The target is the stage 0 sporulation protein A homolog from Eubacteriales, or possibly one domain of it.

Target sequence: MTKVAIVDDQNITRQFFSYFIKDSAEFELVATLKDGEEAISFCKNNAVDLILMDIVMVGGMNGLDASREIKAIRPSIKIIIITSMPEVSYIEKAREIGVDSFWYKELEEVPILTVMERTMKGEHIYPDSTPELMIGNAKSTEFTDMELEILREVTTGATNKEISEKLFVSPATVNYYINDLLVKTGYKNRVQLAVKARLEGLVISDEKNEDN

The starting design is a helical minibinder of 63 residues: MTQEEMERMAEYLEERGKSVLEERLRRTLIKNLRIIGKRNDRLFKELFDFLYDVIEEKIKEAQ

Predicted complex (target, then binder):
């Protein structure tokens, strides 16, 4: 049987997807892990053939960095990125790392078990493009990498100065990008932009969910 | 179980979970429940029971 690990920081998600694997005659669930560090440690010390790896994991190493480390240590392990985050750069980074397949949790019509089966047969299943979300009047794919980075920081409540220091741009440049985001989305102000971007799921969810 | 019954069950969980599950998580869970309902009645029922219990527990905690 193919040995599978699930890596996701949300306990509900780990439990939910474990049902799919336990229902399969082909796959054996050998671990459920909550961050990239645990995934790397598990792969160093245990047999695993396939990893379902989330990208954004609160309080730990993200799944792309973990995948890079695991591929360096154990190139034969197949990795499927599973994510709800529709950021364009994730697909490119996953390809560069050598991630075997890429699956959007909420958007794909193909069941995860089918992707797992095909991946183990040597297929590389990637979406044709990043799924589009509407953020006000704009499509999520219309934002530049810098605009997305600014938006993430705005949703945390960071000041222009704090954003400026983190992203190595002037506060005036930060303000330019915030204004450009307001024009693209049609939102009226920074507060509305931050609230709506969180609600539409473009940025990181709350890390303090106690769903264990 | 009919596809109509499964859709009503998924809608029930989706509506019930609105106040206690983060929106992206809820969409992920319900979407995948609907997908498996088209293929595997037994797995659908197990996932429905799991999600039902999770949602009800969170509702009680919120009260």
């Amino acid at each position: 049987m193919t040995k599978v690990a699930i890596v996701d920081d949300q306990n509900i998600t780990r439990q939910f997807f474990s049902y799919f694997i336990k229902d399969s005659a082909e796959f054996e669930l050998v671990a459920t892990l909550k961050d990239g560090e645990e995934a790397i440690s598990f792969c160093k010390n245990n047999a695993v053939d396939l990893i379902l790896m989330d990208i954004v994991m609160v309080g730990g190493m993200n799944g792309l960095d973990a995948s890079r480390e695991i591929k360096a240590i154990r190139p034969s392990i197949k990795i499927i990125i599973i994510t709800s985050m529709p950021e364009v750069s994730y697909i490119e980074k996953a390809r560069e790392i050598g991630v075997d397949s890429f699956w959007y949790k909420e958007l794909e019509e193909v069941p995860i078990l089918t992707v797992m089966e095909r991946t183990m047969k040597g297929e590389h299943i990637y979406p044709d493009s990043t799924p589009e979300l509407m953020i006000g009047n704009a499509k999520s794919t219309e934002f530049t990498d810098m605009e997305l980075e600014i938006l993430r920081e705005v949703t945390t409540g960071a000041t222009n100065k704090e954003i400026s220091e983190k992203l190595f741009v002037s506060p005036a440049t930060v303000n330019y990008y915030i204004n450009d985001l307001l024009v693209k989305t049609g939102y009226k102000n920074r507060v509305q932009l931050a609230v709506k971007a969180r609600l539409e799921g473009l940025v990181i969810s709350d890390e303090k969910n106690e769903d264990n | 179980m009919t596809q109509e019954e499964m859709e009503r069950m998924a809608e029930y969980l989706e509506e019930r979970g609105k106040s206690v599950l983060e929106e992206r998580l809820r969409r992920t869970l319900i979407k995948n429940l609907r997908i498996i309902g088209k293929r595997n009645d037994r797995l659908f029922k197990e996932l429905f029971d799991f999600l039902y219990d999770v949602i009800e527990e969170k509702i009680k905690e919120a009260q």

The target's site is a hydrophobic, helical surface formed by I12, F16, F17, Y19 and F20, bordered by acidic D23 and a loop carrying K105, E106, E109 and P111. The binder meets it with its second and third helices.

Each step tests one swap in the binder against the baseline, the best design so far. All structures and binding changes here are computed, not measured.

Would E11Q be considered an affinity-maturing change?

Prediction: No, it erodes affinity. Neither glutamate nor glutamine at this helix 1 position keeps contact with the target. Elsewhere, binder R27 loses its salt bridge to target E106, so the cost may be indirect. The starting design remains the baseline.

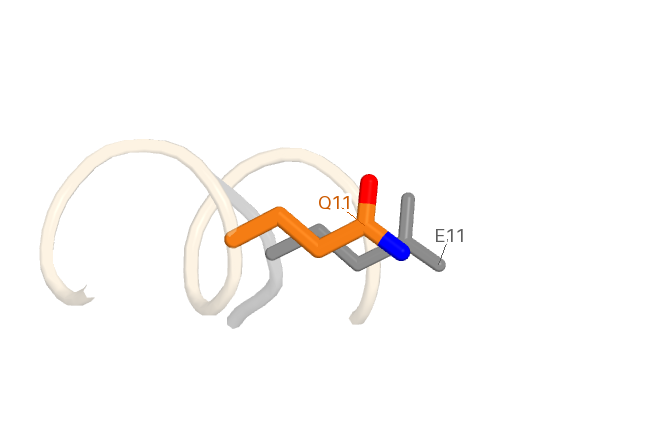
E11Q, with the old side chain gray and the new one orange; target residues, blue in close-ups, are too distant to appear here. Each close-up shows one of several predicted models, with close polar atoms joined by dashes; a bond that most other predictions lack is treated as absent in the text.

What is the verdict on L29D?

Prediction: Strongly detrimental. L29, in helix 2, rests against target I12 and F16, and with aspartate the binder cannot be placed reliably. Burying a charge against those nonpolar side chains is probably too costly.

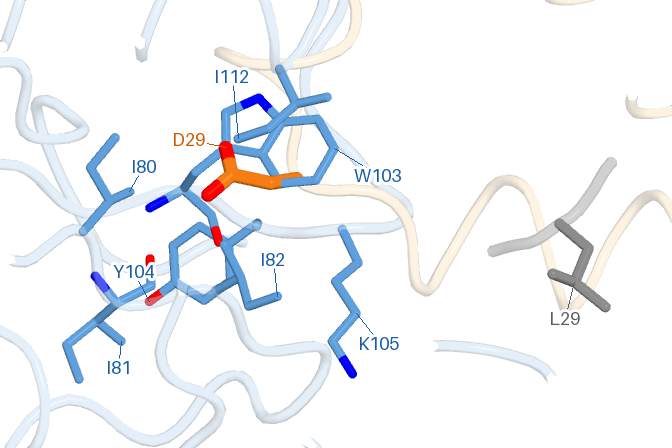
L29D laid onto the baseline's pose, with target residues including I82, W103, Y104 and K105.

Is G37A bad news for binding?

Prediction: No, good news: binding rises. Neither residue has a lasting target contact, so contacts do not explain the gain. Alanine favors a helix more than flexible glycine does, and may steady helix 2. G37A joins the baseline.

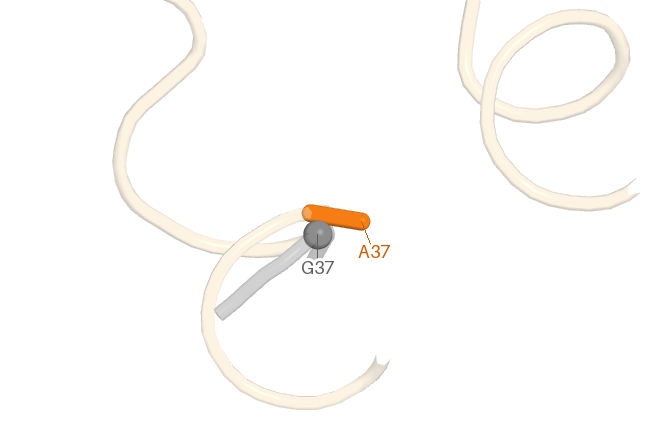
G37A, with no target residue near enough to draw.

K31M: good idea or bad idea for binding?

Prediction: Bad idea; binding drops. In helix 2, K31 lies against target E106. Methionine keeps that contact and adds target L107 and E108, while binder R24 loses touch with target M85. A positive charge may suit this acidic loop better than extra packing does.

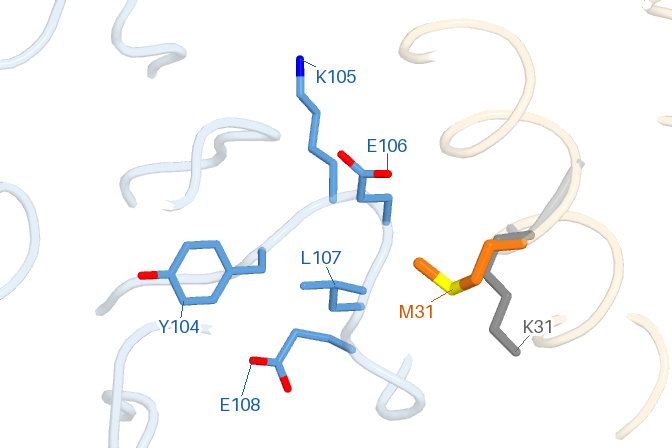
K31M beside target residues Y104 through E108.

Might the M6K variant be expected to bind more tightly or more poorly?

Prediction: Far poorer binding is expected. M6, in helix 1, has no stable contact with the target, yet the lysine variant has no dependable bound arrangement. Methionine may help hold the binder's own helices together, a job ill suited to a charged residue.

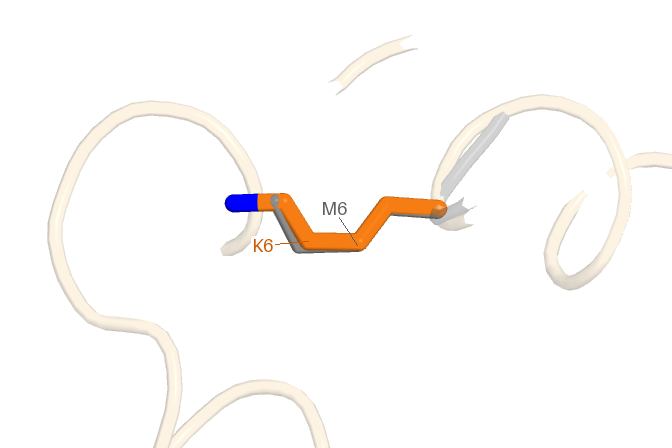
M6K overlaid on the baseline's pose, with no target residue in range.

Is L33A worth making?

Prediction: Probably not; binding should fall sharply. L33, in helix 2, only grazes target F16, but alanine leaves the binder's placement uncertain. So small a contact hardly explains the loss, which suggests that leucine's bulk supports the binder's core.

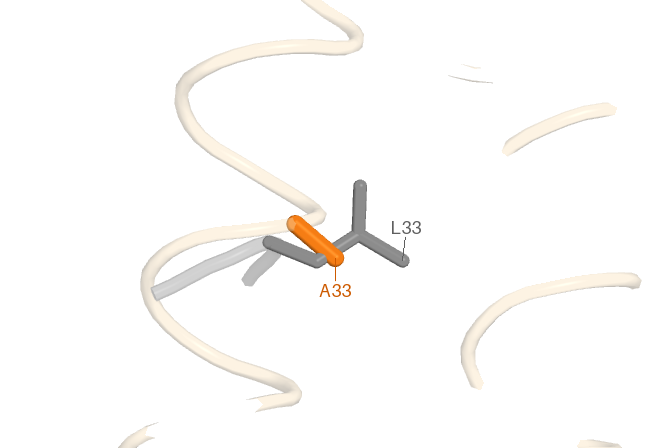
L33A, with no target residue close enough to show.

Would L47Y count as affinity maturation?

Prediction: No, it erodes affinity severely. From helix 3, L47 nestles among target F16, Y19 and F20. Tyrosine yields no convincing complex, perhaps because its larger ring and polar hydroxyl do not fit among those aromatic side chains.

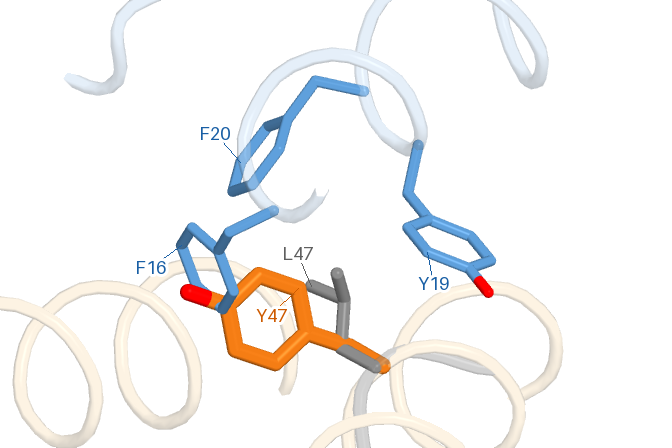
L47Y superimposed on the baseline's pose, with target F16, Y19 and F20.

And the verdict on I36L?

Prediction: Highly detrimental. Both isoleucine and leucine touch target F20 from helix 2, so the contacts leave the drop unexplained. The two are equal in size but branch differently, hinting that exact shape matters here.

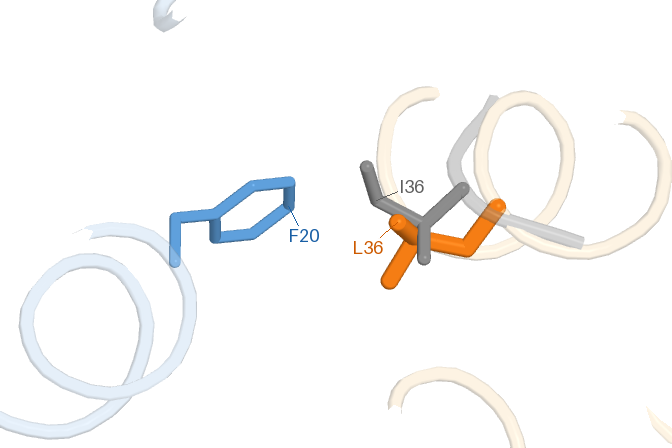
I36L next to target F20.

Is L47I bad news for binding?

Prediction: Yes, binding suffers greatly. Isoleucine still meets target F16, Y19 and F20, as leucine does, but binder N32 loses its contact with target F17. Branching closer to the backbone may nudge the helices out of their best fit.

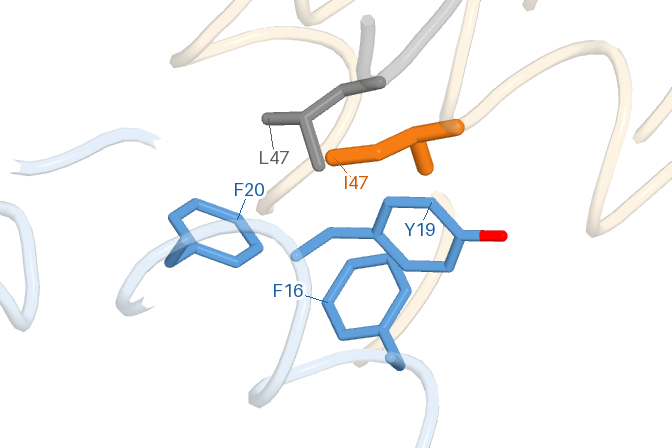
L47I among target F16, Y19 and F20.

R27K: good idea or bad idea?

Prediction: Bad idea; affinity falls. R27, in helix 2, lies along target E106 and forms a salt bridge with it. Lysine scarcely reaches E106, and binder R24 loses contact with target M85. The charge is unchanged, so arginine's length and broad, hydrogen-bonding tip seem to matter.

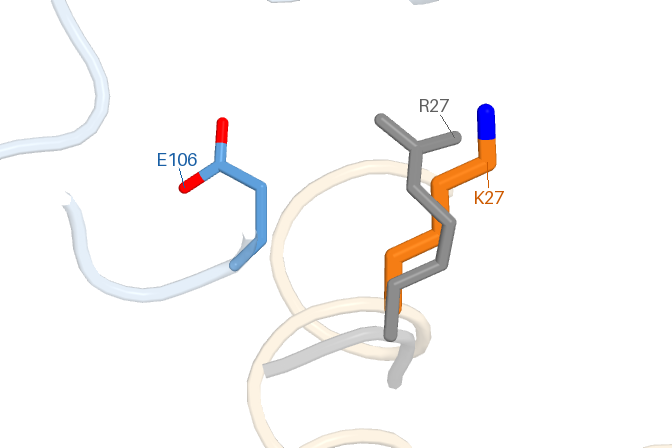
R27K facing target E106.

Might L43F be expected to strengthen or weaken binding?

Prediction: Much weaker binding is expected. L43, in helix 3, fits against target Y19, F20 and D23. With phenylalanine, no reliable pose emerges. The ring is hydrophobic too, but is probably too bulky and rigid for this space.

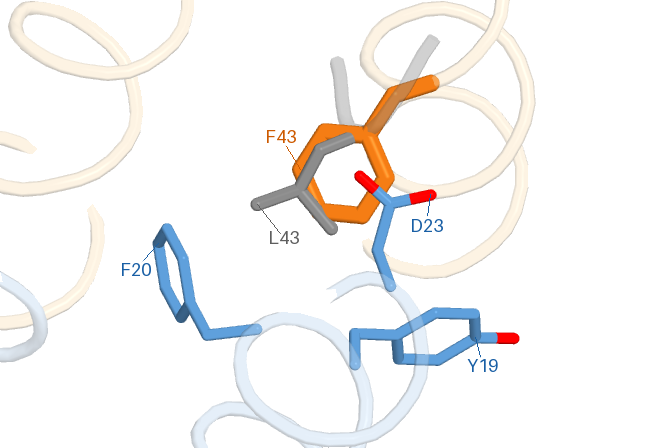
L43F laid onto the baseline's pose, with target Y19, F20 and D23.

How about K58R: is it worth it?

Prediction: Not for binding; little change is expected. K58, late in helix 3, just brushes target I12, and arginine settles against it more fully. This peripheral contact apparently adds little, and the baseline keeps lysine.

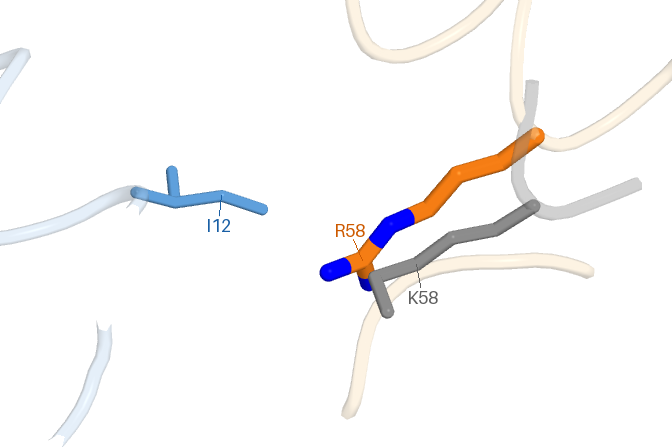
K58R near target I12.

Would E23K be an affinity-maturing swap?

Prediction: No, affinity stays about flat. E23, in helix 2, makes a glancing contact with target L199. Lysine forms a salt bridge with target E200, while binder R24 parts from target M85. Gain and loss may cancel, or an exposed salt bridge may be worth little. The baseline keeps glutamate.

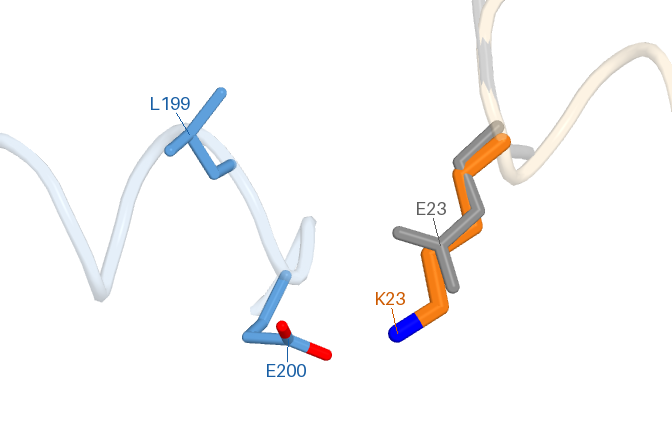
E23K with target L199 and E200.

What is the verdict on E46Q?

Prediction: Beneficial. In helix 3, E46 leans on target Y19 but holds its negative charge close to target D23. Glutamine, similar in shape and uncharged, keeps the Y19 contact, so relief of repulsion is the likely source of the gain. E46Q joins G37A in the baseline.

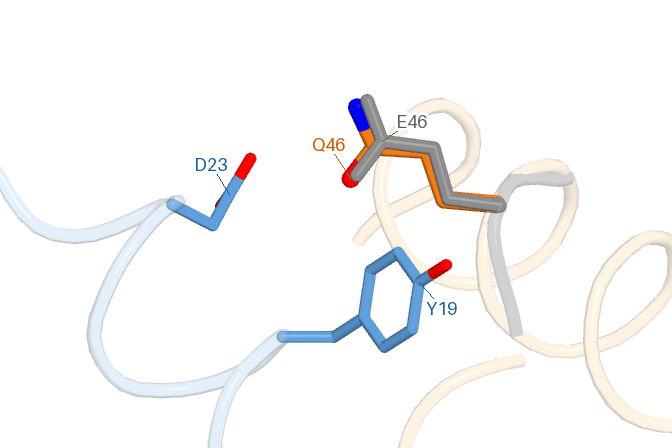
E46Q beside target Y19 and D23.

Is N40Y bad news for binding?

Prediction: Yes, binding suffers badly. N40, in the loop between helices 2 and 3, hydrogen-bonds to target D23. Tyrosine trades that bond for contact with target P111. The binder shifts, and its L43 comes away from target Y19 and F20. The small polar residue appears to help position the neighboring hydrophobic patch.

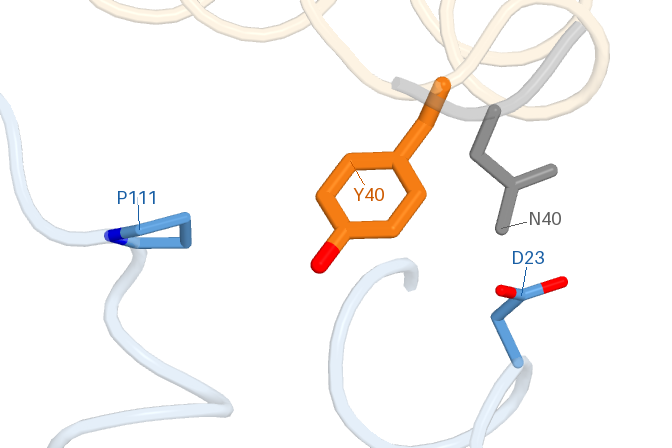
N40Y with target D23 and P111.

Q46L: good idea or bad idea for binding?

Prediction: Bad idea; binding drops steeply. Q46 sits against target Y19, which leucine hardly touches. Both are uncharged, so removing the original negative charge is apparently not enough. Glutamine's reach and polar tip probably suit this spot near target D23 better.

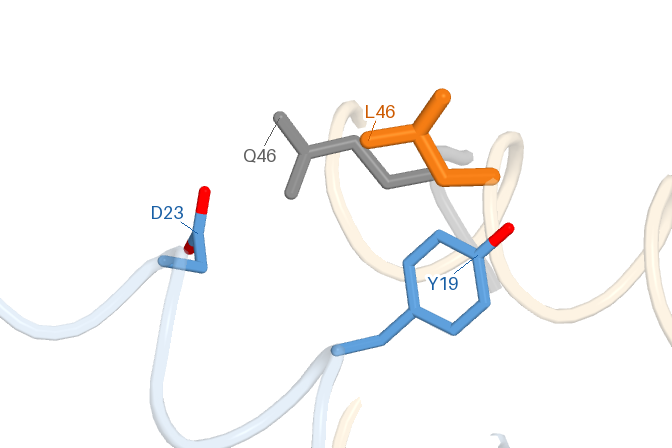
Q46L beside target Y19 and D23.

Might the F50Y variant be expected to bind better or worse?

Prediction: Poorer binding is expected. From helix 3, both rings contact target I12, Q15, F16 and Y19, so the contacts offer no explanation. The added hydroxyl may be costly to bury on this mostly nonpolar surface. The baseline keeps phenylalanine.

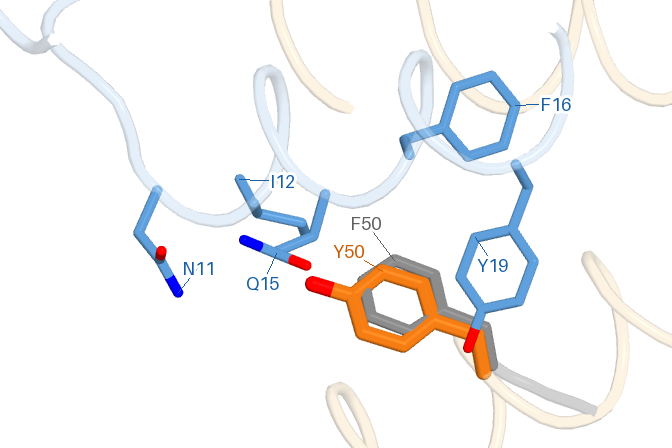
F50Y with target N11, I12, Q15, F16 and Y19.

The best design overall is G37A + E46Q. Its interface is modelled with confidence, and it is predicted to bind far better than the starting design.

Final sequence: MTQEEMERMAEYLEERGKSVLEERLRRTLIKNLRIIAKRNDRLFKQLFDFLYDVIEEKIKEAQ

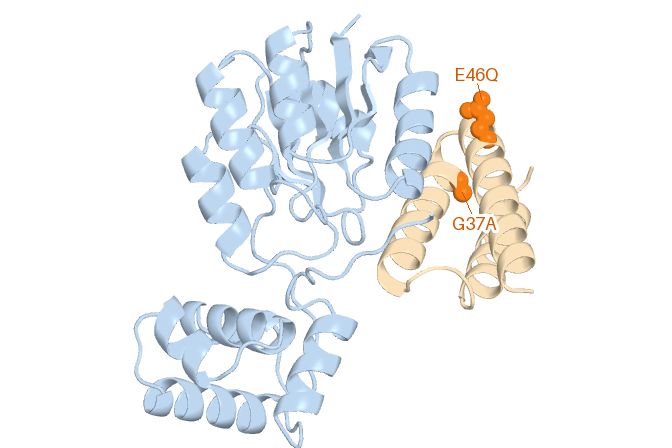
The whole final complex, with the target pale blue, the binder pale orange, and binder side chains A37 and Q46 as orange spheres.

What does this target want from a binder? The predictions favor a closely fitted hydrophobic face over target I12, F16, Y19 and F20: leucine at binder positions 29, 43 and 47, isoleucine at 36 and phenylalanine at 50. The swaps tried there add charge, bulk or a hydroxyl, or alter branching, and all lower predicted binding. Binder T28, N32, I35, L51 and V54 also line the interface, though no step tests them.

Around that face, the predictions favor specific polar side chains. Binder R27 and K31 suit the acidic loop holding target E106 and E109. Near target D23, binder N40 supplies a hydrogen bond and the untested R42 a salt bridge, while neutral glutamine at 46 does better than glutamate or leucine. Added contacts at binder positions 23 and 58 bring no clear gain.

Behind the interface, the predictions favor alanine at 37 and keeping binder M6, E11 and L33, probably because they support the fold. They argue against treating a residue as free to change just because it has little contact with the target, and against assuming that a similar side chain will fit equally well.